Target, an HPt domain-containing protein from Alteromonas: MNPDTLASQYTNSELWNRSAALGRLAGNETLLNRIADMFIAQIGQKQSQLQSAIDAEDAEAIRFESHSIKGVSGDVGADAVRQKSAEMEQLAKLGVLEDMPEHMLQLSVLIRATTMLMEKK

Starting binder, a nanobody of 118 residues: QVQLQESGGGLVQAGGSLRLSCAASAAIFRRNWIGWYRQAPGKERAAAAAANTAGRYVAADSVKGRFTISRDNAKNTVYLQMNSLKPEDTAVYYCAAEDLNTFRVRYWGQGTQVTVSS

A model of the two together, with the target as the first chain:
């Protein structure tokens, strides 16, 4: 797979599944937009913490930070980010770390694609 | 000192192509997303496309499939290839260096004008 096409493999609804997230919020679009703003505001620090854990080759820290990103991504309907962070969490649980730098690059692309959609709201 | 320098802007007819360049210092080039923002007359500056240090990139819906980013590590330069240009692509284009994790713009270029005539 060509890494520079990763985000193009996802539809906009896979990057940000507004309709599913909105359904869980009983149609409250104002609340969804605030949750999206919170995701944008906090995701940078979470990425920094995950990158530091990967640099340290610390499997438990990678698992923890991947789980954290998975949680906030699920809340906002960032399905592609959730799926990728869940994969990284599982690999960390198994101690399979050799490809984590590549997984992190892929995660970062998905996060940037998703936040770009959210900023247009 | 100039940290980011754009070049390659100009006048082009609709349907044409143009290639913008952004030269960066080695430190900036290696440690940041390098992206392109544009500001059309009377509009806010908005992200058009951005690439990470490995050359993977994202693009806004309005330019997907028409704009691509590539990088030349030997020259510490990021290119924006703009194809199938439309009059609405007329804007000042700014190179920007974004934090790898927060995506906040840390450095801006001075801007280069792109004008697409019909």
């Amino acid at each position: 797979m060509n890494p520079d096409t990763l985000a193009s493999q996802y539809t906009n609804s896979e990057l940000w599944n507004r309709s599913a997230a909105l359904g869980r919020l009983a149609g409250n679009e104002t609340l969804l937009n605030r949750i999206a703003d919170m995701f944008i505001a906090q995701i940078g620090q979470k990425q920094s913490q995950l990158q530091s854990a990967i640099d340290a080759e610390d499997a438990e820290a990678i698992r923890f930070e991947s789980h954290s990103i998975k949680g906030v991504s699920g809340d906002v309907g960032a399905d592609a980010v959730r799926q990728k962070s869940a994969e990284m969490e599982q690999l960390a649980k198994l101690g399979v770390l050799e490809d984590m730098p590549e997984h992190m690059l892929q995660l970062s692309v998905l996060i940037r694609a998703t936040t770009m959609l959210m900023e247009k709201k | 000192q100039v940290q980011l320098q754009e070049s390659g802007g100009g006048l082009v007819q609709a349907g044409g192509s143009l290639r913008l360049s952004c030269a960066a210092s080695a430190a900036i080039f290696r440690r940041n997303w390098i992206g392109w923002y544009r500001q059309a007359p009377g509009k806010e500056r908005a992200a058009a496309a951005a690439a990470n240090t490995a050359g993977r990139y994202v693009a806004a819906d309005s330019v997907k499939g028409r704009f691509t980013i590539s990088r030349d590590n030997a020259k510490n330069t990021v290119y924006l290839q703009m194809n199938s240009l439309k009059p609405e692509d007329t804007a000042v284009y700014y190179c920007a260096a974004e934090d790898l994790n927060t995506f906040r713009v840390r450095y801006w270029g001075q801007g280069t004008q792109v004008t697409v005539s019909s």

The site is mostly helical, taking in target residues around Gly44 to Gln51 and Leu105 to Lys120, along with a loop from Pro3 to Thr5. Numbering runs sequentially along each chain, with no antibody scheme. All structures and outcomes here are computed predictions, and none comes from an assay. Each round swaps binder residues in the working design, the best so far, and is compared with it.

Round 1. What happens with tyrosine in place of Asn52, Val58 and Glu98? Asn52 in CDR2 grazes target Leu105 and Val109, Val58 in CDR2 rests against target Arg112, Ala113 and Met116, and Glu98 in CDR3 forms a salt bridge with that arginine.

Prediction: The variant ranks far worse, with no reliable docked position, and is dropped. Crowding or the loss of a charge pair could be responsible, but this round cannot separate the swaps.

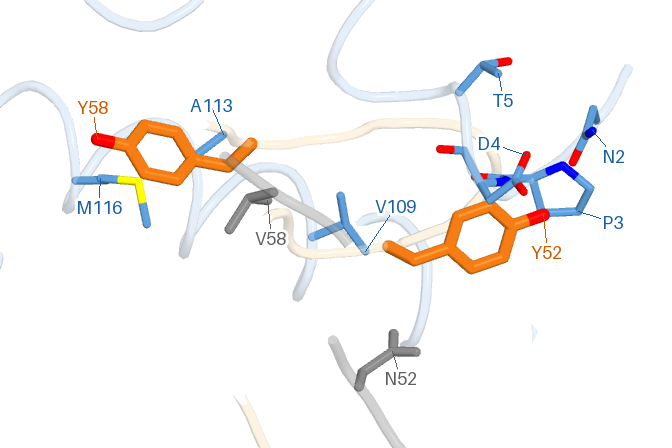
Tyrosines at 52 and 58, laid onto the earlier pose near target Val109, Ala113 and Met116, with old side chains gray, new ones orange and target residues blue. Only one of the repeated predictions is pictured each time, with dashes for its possible hydrogen bonds; the text goes by what most predictions agree on, which may be fewer bonds.

Round 2. What about tryptophan in place of Tyr57, a CDR2 residue lying against target Asp4?

Prediction: Affinity is expected to stay about the same, so tyrosine remains. Tryptophan packs against target Thr5 and makes a backbone hydrogen bond to it, while binder Arg56 loses touch with target Pro3. The contacts seem to be traded without net gain.

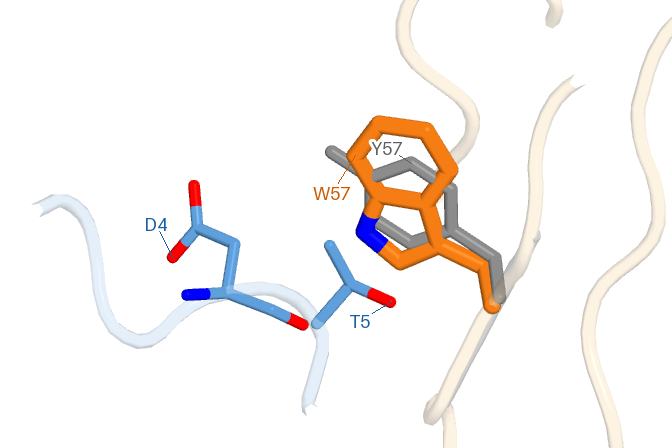
Tryptophan in place of Tyr57, with target Asp4 and Thr5.

Round 3. How does tyrosine in place of Val58 fare alone? The valine sits against target Arg112, Ala113 and Met116.

Prediction: This is expected to be a far weaker binder, and it cannot be placed with confidence. Valine stays. The ring is probably too large for the space against the helix, and this swap alone could account for round 1.

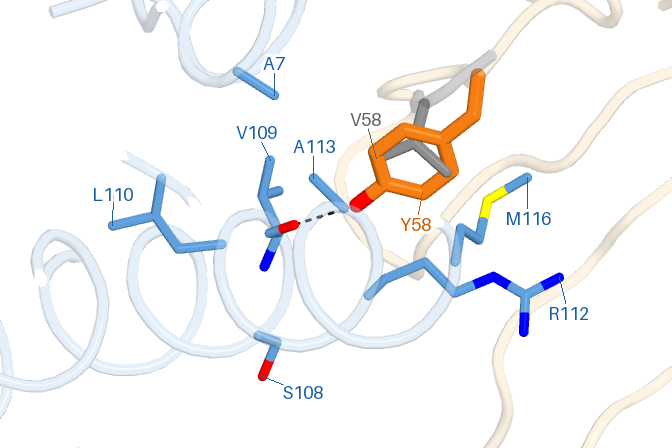
Tyrosine in place of Val58, with target Val109, Arg112, Ala113 and Met116.

Round 4. What comes of lysine in place of Arg56? This CDR2 arginine touches target Pro3, Asp4 and Val109 and forms a salt bridge with target Glu102.

Prediction: The ranking hardly moves, and arginine is retained. Lysine keeps the Pro3 and Val109 contacts but gives up Asp4 and the salt bridge, which suggests that this charge pair contributes little.

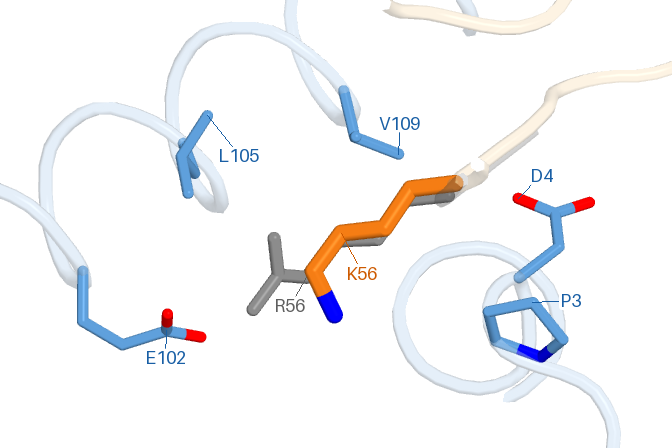
Lysine in place of Arg56, with target Pro3, Asp4, Glu102 and Val109.

Round 5. What does tryptophan in place of Val58 do where valine meets target Arg112, Ala113 and Met116?

Prediction: The swap is expected to reduce affinity sharply and is discarded. No convincing complex emerges. As with tyrosine, the likely trouble is an aromatic ring in a space suited to a small side chain.

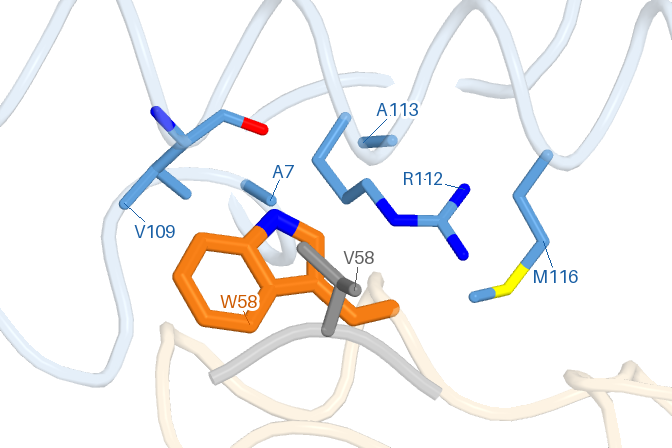
Tryptophan in place of Val58, laid onto the earlier pose near target Arg112, Ala113 and Met116.

Round 6. How about glutamate in place of Leu100, a CDR3 residue that only brushes target Ser108?

Prediction: It ranks about level, leaving the working design unchanged. Glutamate lightly touches target Gln47 and Ser108, and binder Arg56 stops packing against target Pro3 and Asp4. A position this peripheral appears to accept either a greasy or a charged side chain.

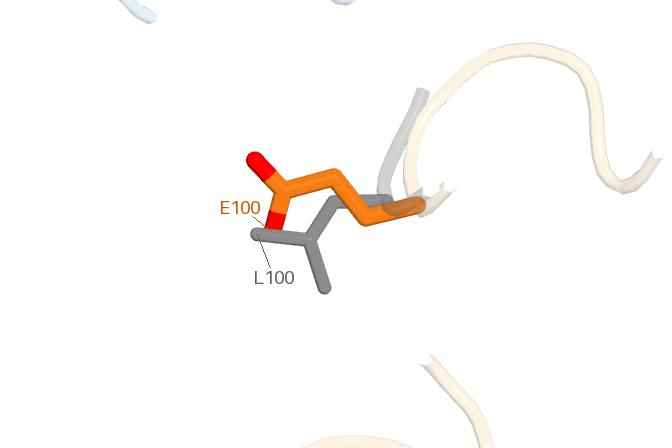
Glutamate in place of Leu100, with no target residue near enough to draw.

Round 7. And proline in place of Leu100, with its faint contact to target Ser108?

Prediction: Proline is expected to enhance affinity and enters the working design. It merely grazes target Gln47, while binder Arg56 loses its packing against target Pro3 and Asp4, and binder Tyr57 against Asp4. These contacts do not explain the gain. Proline restricts the backbone, so it may steady CDR3 in a useful shape.

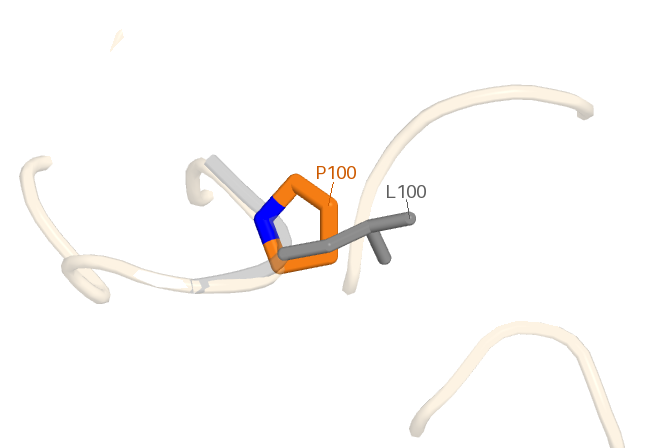
Proline in place of Leu100, with no target residue close enough to be shown.

Round 8. With Pro100 present, what is the effect of tryptophan in place of Tyr57, which now lies against target Pro3 and Thr5?

Prediction: Again the ranking is essentially unchanged, and tyrosine stays. Tryptophan adds target Asp4 to those contacts, but this loop seems to be served equally well by either ring.

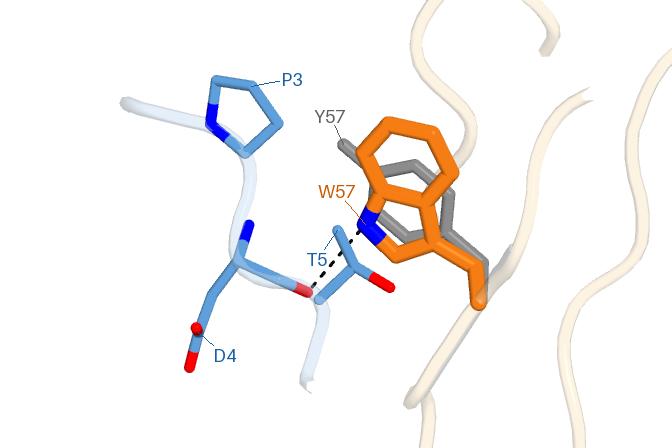
Tryptophan in place of Tyr57, with target Pro3, Asp4 and Thr5.

Round 9. What follows from aspartate in place of Trp33, isoleucine in place of Tyr57 and leucine in place of Phe103? Trp33 in CDR1 covers target Ser108, Val109 and Arg112, Tyr57 meets target Pro3 and Thr5, and Phe103 in CDR3 presses on target Ile111 and Arg112.

Prediction: A much weaker binder is expected, with no dependable pose, and the swaps are set aside. Removing three rings probably strips away much of the packing, including that around target Arg112, though no single swap can be blamed.

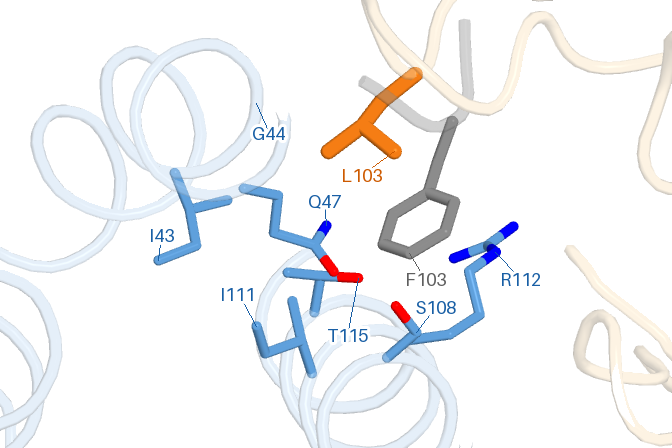
Leucine in place of Phe103, laid onto the earlier pose near target Ile111, Arg112 and Thr115.

Round 10. What about isoleucine in place of Arg56, leucine in place of Val58 and glutamine in place of Glu98? Arg56 now forms salt bridges with target Asp4 and Glu102 and touches target Val109. Val58 contacts target Arg112, Ala113 and Met116, and Glu98 pairs with Arg112.

Prediction: The combination ranks far worse and is not kept. Its placement is uncertain. Leucine may crowd position 58, and neutral glutamine cannot make the salt bridge, but the individual effects are unknown.

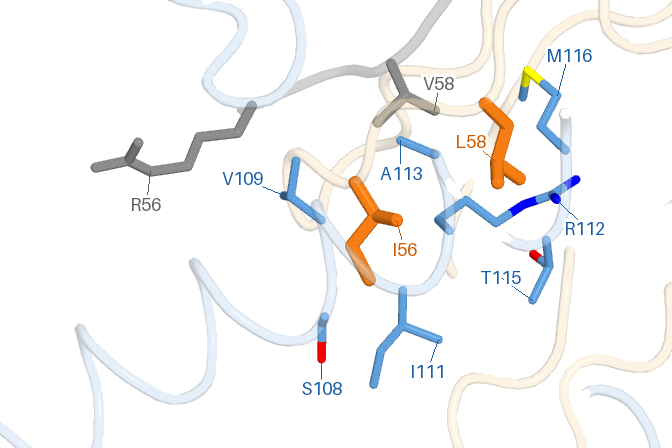
Leucine at 58 and isoleucine at 56, laid onto the earlier pose near target Val109, Arg112, Ala113 and Met116.

Round 11. How does the binder respond to aspartate in place of Asn52, proline in place of Arg56 and isoleucine in place of Asn101? Asn52 skims target Leu105 and Val109, and Arg56 contacts target Asp4, Glu102 and Val109. Asn101 in CDR3 packs against target Gln47 and Ser48, with a backbone hydrogen bond to the first and a hydrogen bond to the second.

Prediction: Expected affinity falls steeply, no trustworthy pose is found, and the working design stands. Proline might distort CDR2, or branched isoleucine might fit poorly at 101; the round does not distinguish these possibilities.

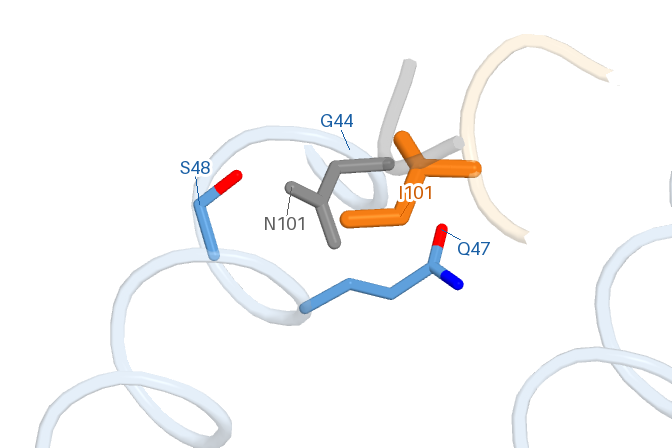
Isoleucine in place of Asn101, with target Gly44, Gln47 and Ser48.

Round 12. What happens with serine in place of Thr102, the CDR3 residue resting on target Gly44?

Prediction: Serine ranks better and is carried forward. It touches Gly44 only lightly, but binder Asn101 now packs there, and binder Tyr57 gains packing and a backbone-to-backbone hydrogen bond with target Asp4. Shedding a methyl group may let the binder settle more comfortably against the helix.

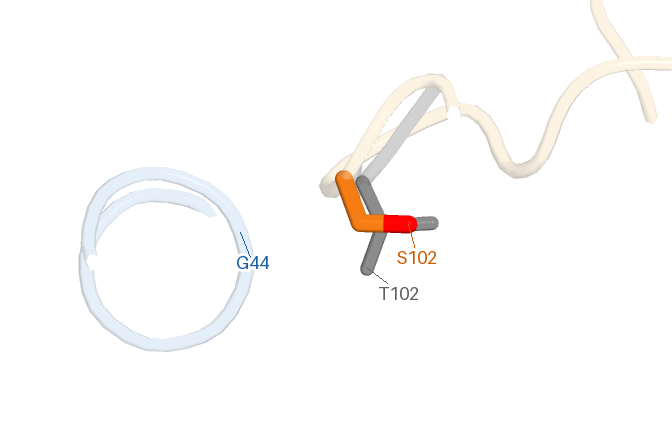
Serine in place of Thr102, with target Gly44.

Round 13. What does phenylalanine in place of Asn101 bring? The asparagine now lies against target Gly44, Gln47 and Ser48, with a backbone hydrogen bond to Gln47.

Prediction: The variant is expected to be a stronger binder and becomes the working design. Phenylalanine preserves those contacts and reaches target Gln51, although binder Tyr57 loses hydrogen bonds to target Asn2 and Asp4. Glycine and serine leave room on a helix surface, which a flat ring probably covers better than a small amide.

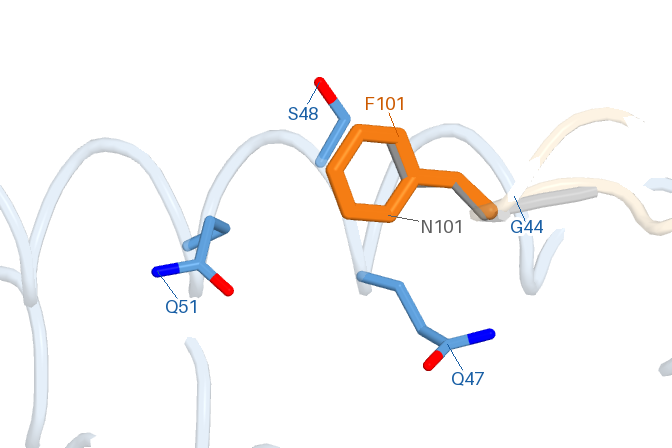
Phenylalanine in place of Asn101, with target Gly44, Gln47, Ser48 and Gln51.

Round 14. What results from methionine in place of Ile34, aspartate in place of Asn52 and alanine in place of Arg56? Ile34 in CDR1 has no lasting target contact, Asn52 grazes target Leu105 and Val109, and Arg56 pairs with target Glu102 and touches Val109.

Prediction: Together they are expected to enhance affinity, and all three are adopted. Met34 still makes no steady contact, Asp52 grazes the same residues, and Ala56 packs against target Pro3. The contacts do not show which swap helps. The Glu102 salt bridge again looks dispensable, and Asp52 seems unlikely to have caused the loss in round 11 by itself.

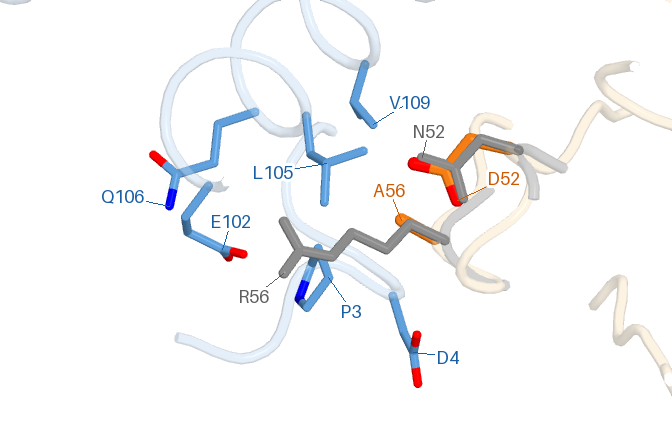
Alanine at 56 and aspartate at 52, with target Pro3, Glu102, Leu105 and Val109.

Round 15. What about glycine in place of Ser102, which just reaches target Gly44?

Prediction: Glycine ranks far worse, so serine stays. The light Gly44 contact persists, and binder Asp61 even gains a salt bridge with target Lys120, so the contacts leave the drop unexplained. Glycine may make CDR3 too flexible.

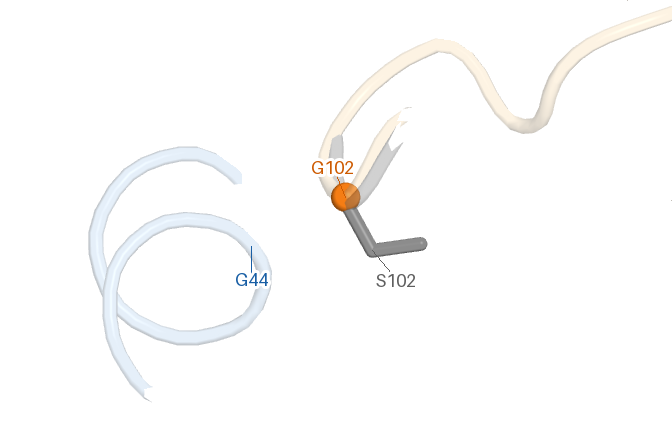
Glycine in place of Ser102, with target Gly44.

Round 16. How does isoleucine in place of Val58 fare against valine's neighbors, target Arg112, Ala113 and Met116?

Prediction: It is expected to reduce affinity, and valine is kept. Isoleucine touches the same residues, so the contacts give no direct reason. Given the results with larger side chains, even one extra carbon probably strains the fit.

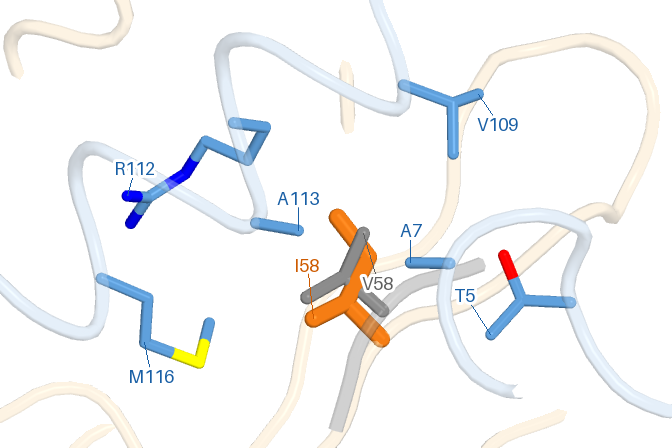
Isoleucine in place of Val58, with target Val109, Arg112, Ala113 and Met116.

The best design comes from round 14 and carries Met34, Asp52, Ala56, Pro100, Phe101 and Ser102. It ranks far better than the start, and its interface is predicted with confidence.

Final sequence: QVQLQESGGGLVQAGGSLRLSCAASAAIFRRNWMGWYRQAPGKERAAAAAADTAGAYVAADSVKGRFTISRDNAKNTVYLQMNSLKPEDTAVYYCAAEDPFSFRVRYWGQGTQVTVSS

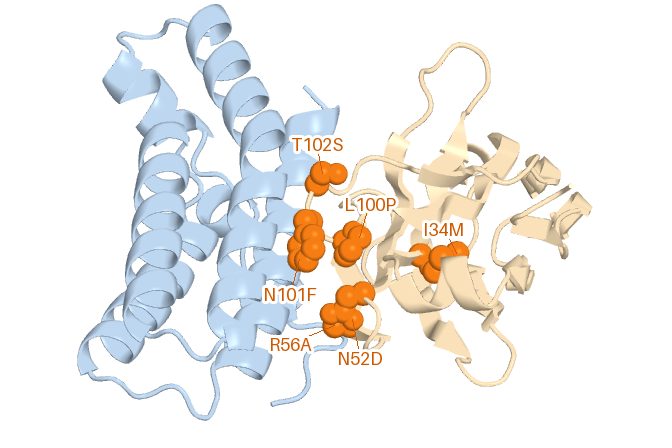
The final complex, with the target pale blue, the binder pale orange and side chains that differ from the start as orange spheres.

So what does this target want from a binder? The predictions favor a core built around target Arg112, with binder Trp33 and Phe103 packing against it, Glu98 supplying the opposite charge and framework Tyr37 a hydrogen bond. Trp33, Glu98 and Phe103 were changed only in combinations, so their individual importance is inferred. Position 58 is best left as valine, small and nonpolar against target Ala113 and Met116. In the binder's framework, Ala47 also packs against Met116, and Asp61 hydrogen-bonds to target Asn12.

In CDR3, the predictions favor proline at 100, phenylalanine at 101 over the target helix from Gly44 to Gln51, and serine at 102. By the target's N-terminal loop, tyrosine and tryptophan do about equally well at binder position 57, and 56 need not be charged. They argue against enlarging Val58, putting glycine at 102, or removing the interface's aromatic rings together.